The target is the ribosome assembly RNA-binding protein YhbY from Syntrophobacteraceae: MREARNGRSKGPWWQEGVDLSTLAWEPRPSGELTGKQRGYLKSLAHTLDPVVHIGQEGVTAAVVSEIRKQLLHHELIKVKWLGLSGEDGPKKAQARDLARTVGAHFVQLVGHMVVLYRAPDAGALEEGRAPKIPLPSAS

The starting binder is a nanobody, numbered sequentially along its chain rather than by an antibody scheme: EVQLVESGGGQVETGGSLRLSCQASGSNISKYTFAWFRQRPGKEREFVATIAQDGDTTTYGSSVKGRFTISRDNAKSTVYLQMNSLKPEDTAVYYCYAFRNYDYSWGQGTQVTVSS

Folding the sequences together gives this model.
């Protein structure tokens, strides 16, 4: 009955019995953010208040679902992760792992703040809606 | 919520200059980052320039760097795009964009047409 989704079910921060496949959101888009794109997103993120807080229970299915909802709504979000501790390298690795889990690009980690980005799905763009967080072109 | 209205578009000859204005209303604009984007015929909307809330930090798209200058006048609630040495490839609808803490707006755009 239980199944792990590829690339999402490795850590103890998944609560037992939670079926993450029901949160099936495609992995982050292929291709990485360019340095210019990342710098632009960092500049916008500077003024963001966090819209999701990850508390002592860590990254739960509810947290993942809320982060995905906020990414859909805002495209660029800041997440406050108070339980994120340790040396800078391991903290950044955990933040990147969160980004993979929620299907977003990792933009930045500053202290306990993780900045995540996910562009609108292709369907939304085909409907002619302008992106909320437009990016500089890749080149 | 901030509302944006662009103006200053029109027709100009190759090598000419135009200055676009983006009038903002509804909020204190000193706390916003502003950008210009453009959509050329048959192309996706592309980045032109951005100016941070400090007024000094600017970034330009590679195709316009050295020819275009973004600036802001917070007292007049206006952001400008000075476009010099215009080329036919600069023909596009130019959009103003504003962003602050999940508050963002697009203007409706202004047409720039550069003729040979």
């Amino acid at each position: 009955m239980r199944e792990a989704r590829n690339g999402r079910s490795k850590g103890p921060w998944w609560q037992e019995g939670v079926d993450l496949s029901t949160l099936a959101w495609e992995p982050r888009p292929s291709g990485e953010l360019t340095g210019k794109q990342r710098g632009y997103l960092k500049s916008l993120a500077h003024t963001l208040d966090p819209v999701v807080h990850i508390g002592q229970e860590g990254v739960t299915a509810a947290v993942v679902s809320e982060i995905r909802k906020q990414l859909l709504h805002h495209e660029l979000i800041k997440v406050k992760w108070l339980g994120l501790s340790g040396e800078d390298g391991p903290k950044k690795a955990q933040a990147r792992d969160l980004a993979r889990t929620v299907g977003a690009h990792f933009v930045q980690l500053v202290g306990h703040m993780v900045v995540l980005y996910r562009a609108p799905d292709a369907g939304a763009l085909e409907e002619g809606r302008a992106p909320k967080i437009p990016l500089p072109s890749a080149s | 919520e901030v509302q944006l209205v662009e103006s200053g578009g029109g027709q100009v000859e190759t090598g000419g200059s135009l200055r676009l204005s983006c009038q903002a209303s509804g909020s204190n604009i000193s706390k916003y980052t502003f950008a210009w984007f453009r959509q050329r015929p048959g192309k996706e909307r592309e980045f032109v320039a951005t100016i941070a809330q400090d007024g000094d930090t600017t970034t330009y798209g590679s195709s316009v760097k050295g020819r275009f200058t973004i600036s802001r006048d917070n007292a007049k609630s206006t952001v400008y795009l000075q476009m010099n040495s215009l080329k036919p490839e600069d023909t596009a609808v130019y959009y103003c964009y504003a962003f602050r803490n999940y508050d963002y707006s697009w203007g409706q755009g202004t047409q720039v047409t550069v003729s040979s």

The site combines a helical stretch of the target from Tyr40 to Thr47, the following loop, a patch around His74 to Lys78, and a loop near Lys132 and Pro134. The nanobody meets it with CDR3, parts of CDR1 and CDR2, and aromatic framework residues. All structures and outcomes here are computed, so they are plausible predictions that no experiment has checked. Each variant carries swaps in the binder and is compared with the reference, the best design up to that point.

The first variant combines Thr50Phe in CDR2 with Tyr102Ile in CDR3 and is expected to hurt badly. In the reference, Thr50 rests on target Tyr40. Tyr102 lies against the target's Leu48, Val51, His74 and Ile77 and hydrogen-bonds to its backbone at Asp49 and Lys78. The variant has no reliable placement on the target, and the swaps' effects cannot be separated.

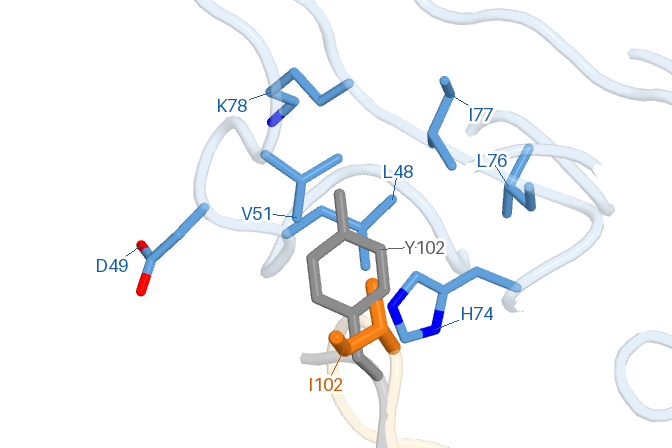
Tyr102Ile laid onto the reference pose near target Leu48, Val51 and His74, with the old side chain gray, the new one orange and target residues blue. Throughout, dashed lines are the polar contacts of just the one model drawn; the text follows the consensus of the predictions, so the two can differ.

Phe99Leu with Tyr102Phe is also expected to do great harm. Phe99, in CDR3, sits among the target's Leu44, Leu48 and Ile133, a hydrophobic group well suited to a broad ring. The variant shrinks that side chain and removes the hydroxyl at 102, and no convincing complex emerges.

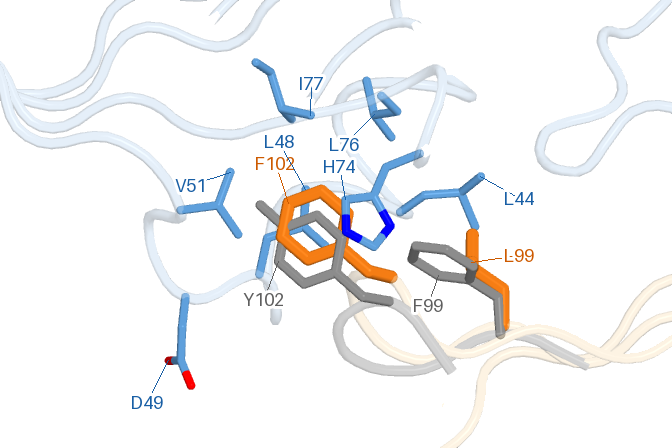
Tyr102Phe and Phe99Leu laid onto the reference pose, with target Leu44, Leu48 and His74.

Gln53Leu with Phe99Gly is expected to hurt severely too. Gln53, in CDR2, only grazes target Thr47, whereas glycine at 99 gives up a whole ring's worth of packing. That makes the latter the likelier reason for the uncertain pose, though neither is tested alone.

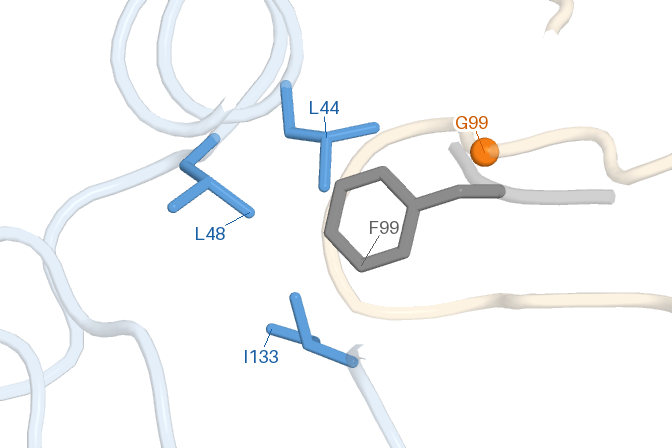
Phe99Gly beside target Leu44, Leu48 and Ile133.

Arg100Gly, in CDR3, is expected to help. Arginine and glycine both merely brush target Thr47, but neighboring Phe99 now also reaches target Leu76, while framework Trp106 loses its contacts with target Ala130 and Pro131. Glycine's flexibility may let the loop settle more closely into the hydrophobic patch. This variant becomes the reference.

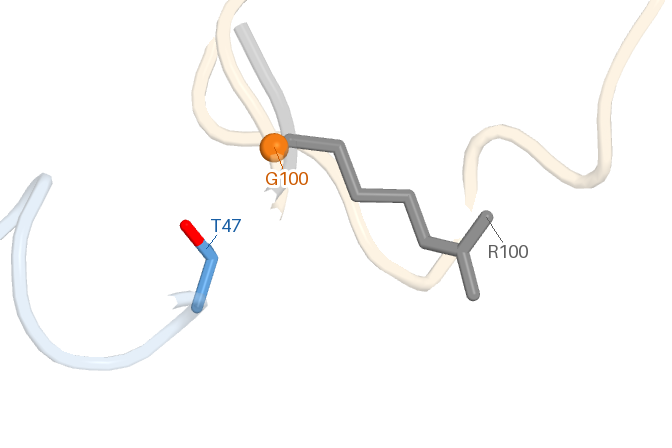
Arg100Gly next to target Thr47.

On its own, Tyr102Phe is expected to hurt. The ring still meets target Leu48, Val51 and His74, but its contact with Ile77 and the hydrogen bonds to the Asp49 and Lys78 backbone disappear. Binder Phe99 also leaves target Leu76. Since the two amino acids differ only by a hydroxyl, that group probably anchors the ring.

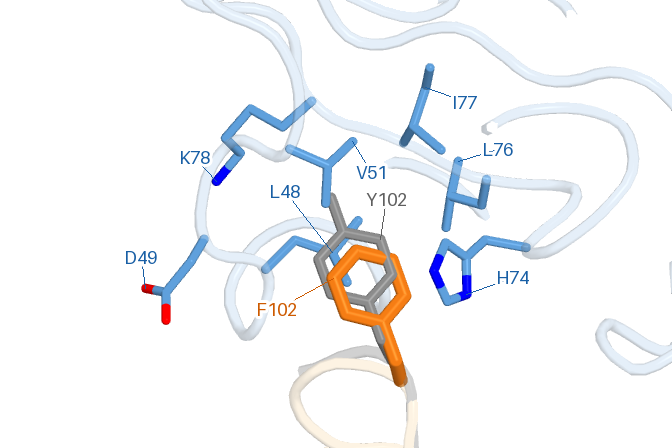
Tyr102Phe among target Leu48, Asp49, Val51, His74, Ile77 and Lys78.

A large setback is expected from Asn101Ile with Tyr104Asn, both in CDR3. Asn101 hydrogen-bonds with target Thr47 and Asp49, and Tyr104 leans on target Lys132. Isoleucine has no polar side-chain group and asparagine has no ring, so either could contribute to the lack of a dependable pose.

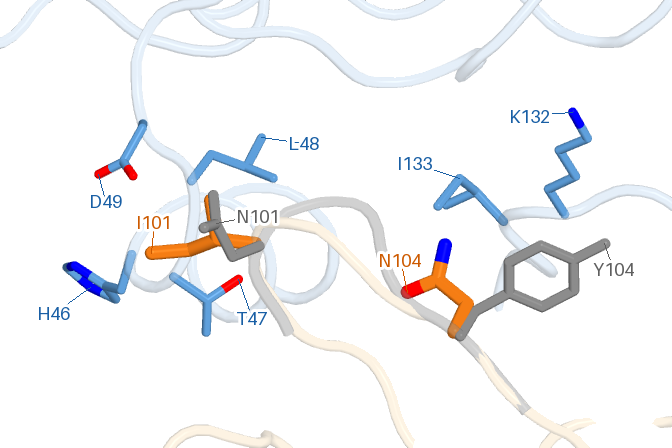
Asn101Ile and Tyr104Asn laid onto the reference pose, with target Thr47, Asp49 and Lys132.

Phe99Lys with Tyr102Pro is expected to hurt heavily, leaving no credible complex. Lysine would bring a charge into the target's leucine-rich patch, while proline would constrain the loop and forfeit the tyrosine's reach.

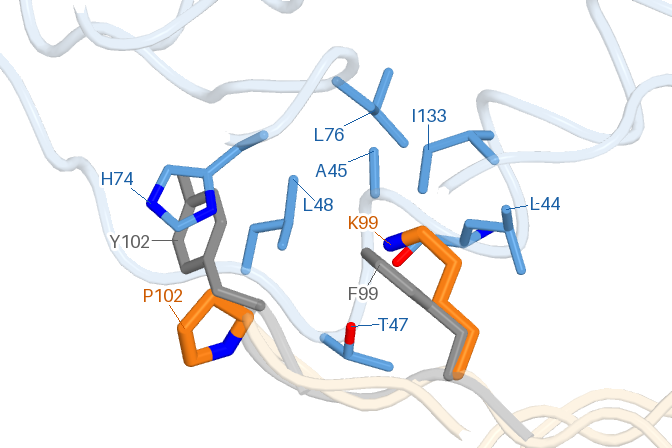
Tyr102Pro and Phe99Lys laid onto the reference pose near target Leu44, Leu48, Leu76 and Ile133.

Pairing Phe99Leu with Tyr102Gly is likewise expected to be very damaging. Both rings that flank target Leu48 are gone, and the binder cannot be placed with any certainty. Leucine might be tolerable at 99 by itself, but this pairing cannot tell us.

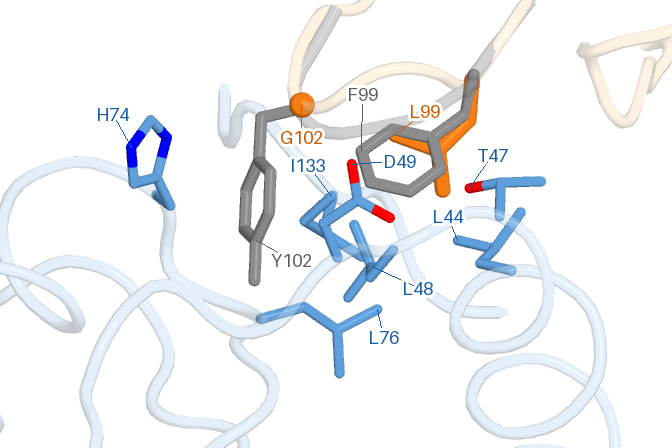
Tyr102Gly and Phe99Leu laid onto the reference pose, with target Leu44, Leu48 and His74.

Thr50Ile with Tyr102Gly is expected to hurt greatly. Isoleucine adds modest bulk beside target Tyr40, and glycine strips away the side chain that spans target Leu48 to Lys78. The pose is again unresolved, this time with Phe99 intact.

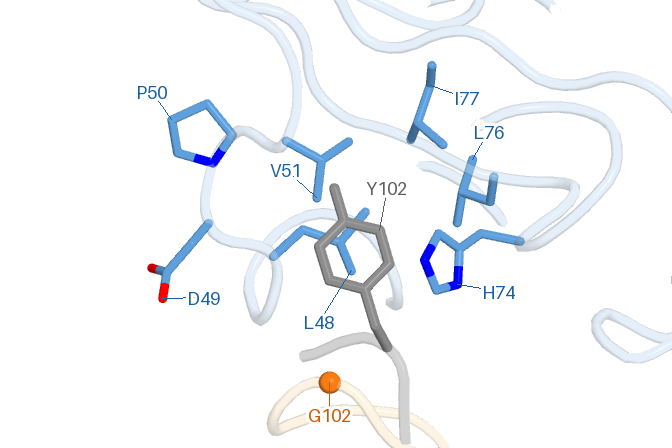
Tyr102Gly laid onto the reference pose near target Leu48, Val51, His74 and Ile77.

For Tyr97Leu with Tyr104Gln, both in CDR3, the expected harm is large. Tyr97 hydrogen-bonds to the backbone of target Lys132 and rests on Pro134, whereas leucine only skims target Tyr40. Gln104 keeps contact with Lys132 and adds a hydrogen bond to its backbone, but the binder shifts. Phe99 loses target Leu76, and Asn101 loses some bonding to target Thr47. The new bond apparently cannot offset these losses.

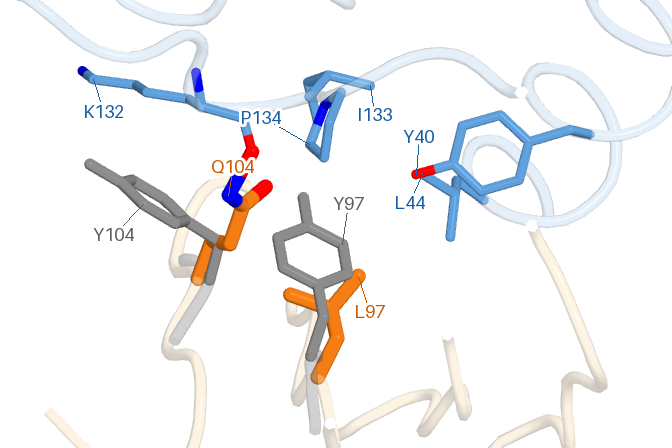
Tyr97Leu and Tyr104Gln with target Tyr40, Lys132 and Pro134.

Tyr97Trp with Asn101Lys is expected to make little difference. Tryptophan, also an aromatic hydrogen-bond donor, keeps the links to target Lys132 and Pro134 and adds packing on Leu44 and Ile133. Lys101 gives up the asparagine's hydrogen bonds and hardly reaches target Leu48. Elsewhere, Trp106 regains target Ala130 and Pro131, and Phe99 loses target Leu76. Gains and losses may cancel, and the reference stays.

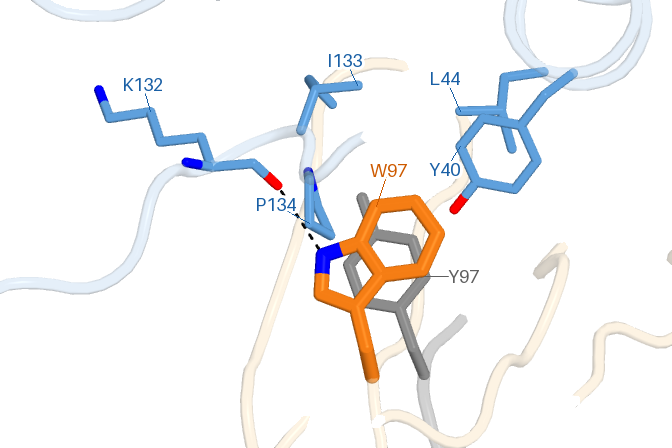
Tyr97Trp near target Leu44, Lys132, Ile133 and Pro134.

Tyr102Ile alone is expected to hurt badly, and it yields no trustworthy pose. Phenylalanine here at least preserves the ring's contacts with target Leu48, Val51 and His74. A short, branched side chain lacks both ring and hydroxyl, which suggests that hydrophobicity is not enough.

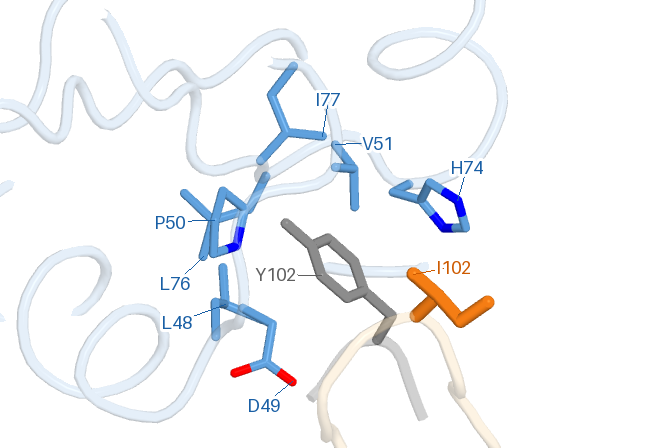
Tyr102Ile among target Leu48, Val51, His74 and Ile77.

Thr33Ala in CDR1, together with Tyr104His, is expected to help. Ala33 still touches target Leu44, and His104 still offers a flat ring to target Lys132. The changes appear elsewhere: binder Ala52 meets target Ser43, Gln53 hydrogen-bonds to target Thr47, and Tyr97 reaches target Leu44. Asn101 loses its hydrogen bonds to target Asp49 and some bonding to Thr47. Smaller side chains may let the binder lean toward the helix, though neither swap can claim the credit. Both are carried into the new reference.

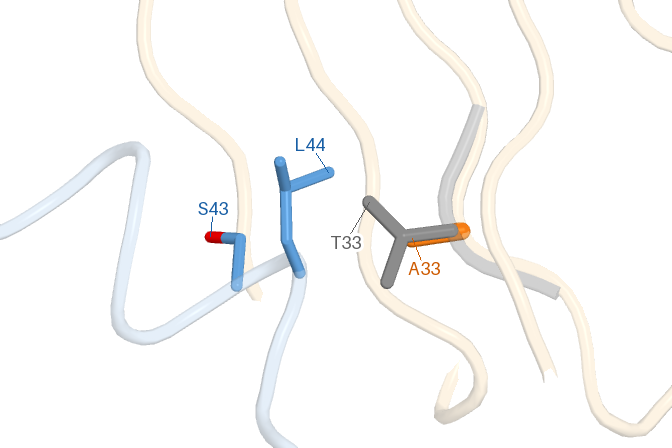
Thr33Ala beside target Ser43 and Leu44, with the old binder laid onto the new pose.

Thr59Ser in CDR2 with Tyr102Pro is expected to hurt severely, and no firm pose is found. Thr59 has only glancing contact with target Lys36, Gly39, Tyr40 and Ser43. Given the single swaps at 102, losing the tyrosine is the more probable cause.

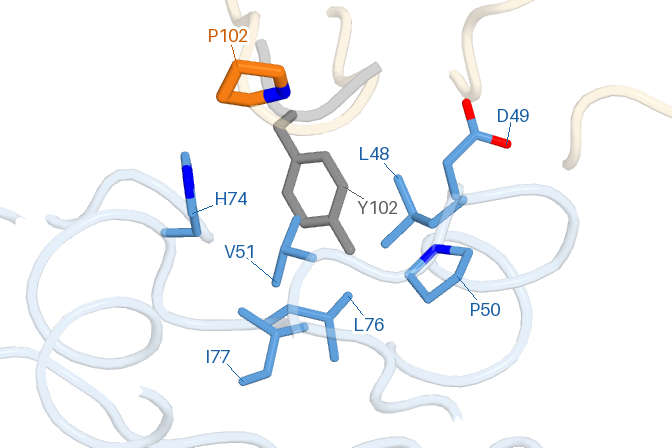
Tyr102Pro near target Leu48, Asp49, Val51 and His74.

Ala52Asn with Gln53Asp, adjacent in CDR2, is expected to help. Asn52 keeps the contact with target Ser43. Asp53 trades the hydrogen bond to target Thr47 for one to His46 and lies against both residues. Asn101 recovers its lost bonds to target Thr47 and Asp49, while Tyr97 leaves target Leu44. A short carboxylate is a natural partner for histidine and may fit this polar edge better, but the swaps are only tested together. Both are kept.

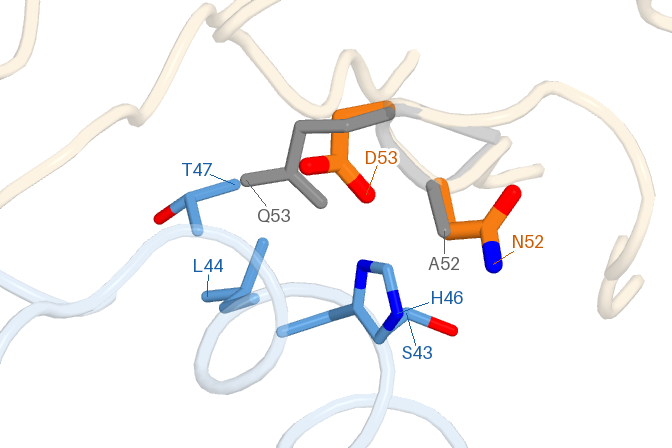
Gln53Asp and Ala52Asn with target Ser43, His46 and Thr47.

This variant is the best overall, carrying Thr33Ala, Ala52Asn, Gln53Asp, Arg100Gly and Tyr104His. It is predicted to be far better than the start, with a confidently modelled interface: EVQLVESGGGQVETGGSLRLSCQASGSNISKYAFAWFRQRPGKEREFVATINDDGDTTTYGSSVKGRFTISRDNAKSTVYLQMNSLKPEDTAVYYCYAFGNYDHSWGQGTQVTVSS

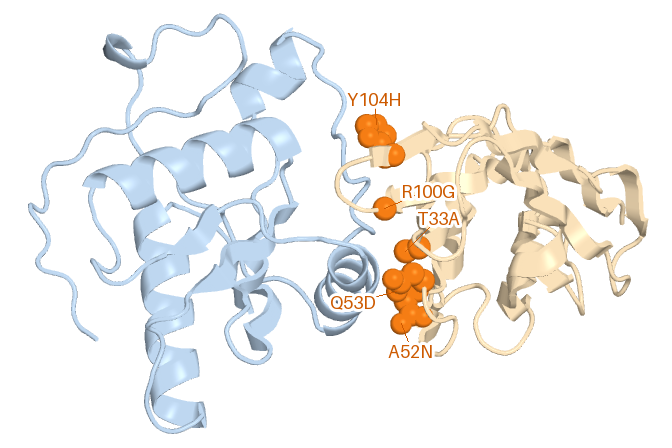
The final complex, with the target pale blue, the binder pale orange and side chains that differ from the start as orange spheres.

For this target, the predictions favor a binder built around aromatic CDR3 side chains. Tyrosine at 102 has the firmest support, with its ring against target Leu48, Val51 and His74 and its hydroxyl available to the target backbone. Phenylalanine at 99 suits the patch of target Leu44, Leu48, Leu76 and Ile133, although it is never replaced alone. Position 97 appears to prefer an aromatic donor for the backbone of target Lys132, while framework Phe37, Phe47 and Trp106 cover target Tyr40, Pro134 and Pro136.

Around this core, the predictions favor glycine at 100, and the best design keeps asparagine at 101 for target Thr47 and Asp49. Alanine at 33 with histidine at 104 is favored as a pair, as is asparagine at 52 with aspartate at 53 along the target's helix. The changes to avoid are removing the hydroxyl or ring at 102 and, less certainly, putting non-aromatic side chains at 97 or 99.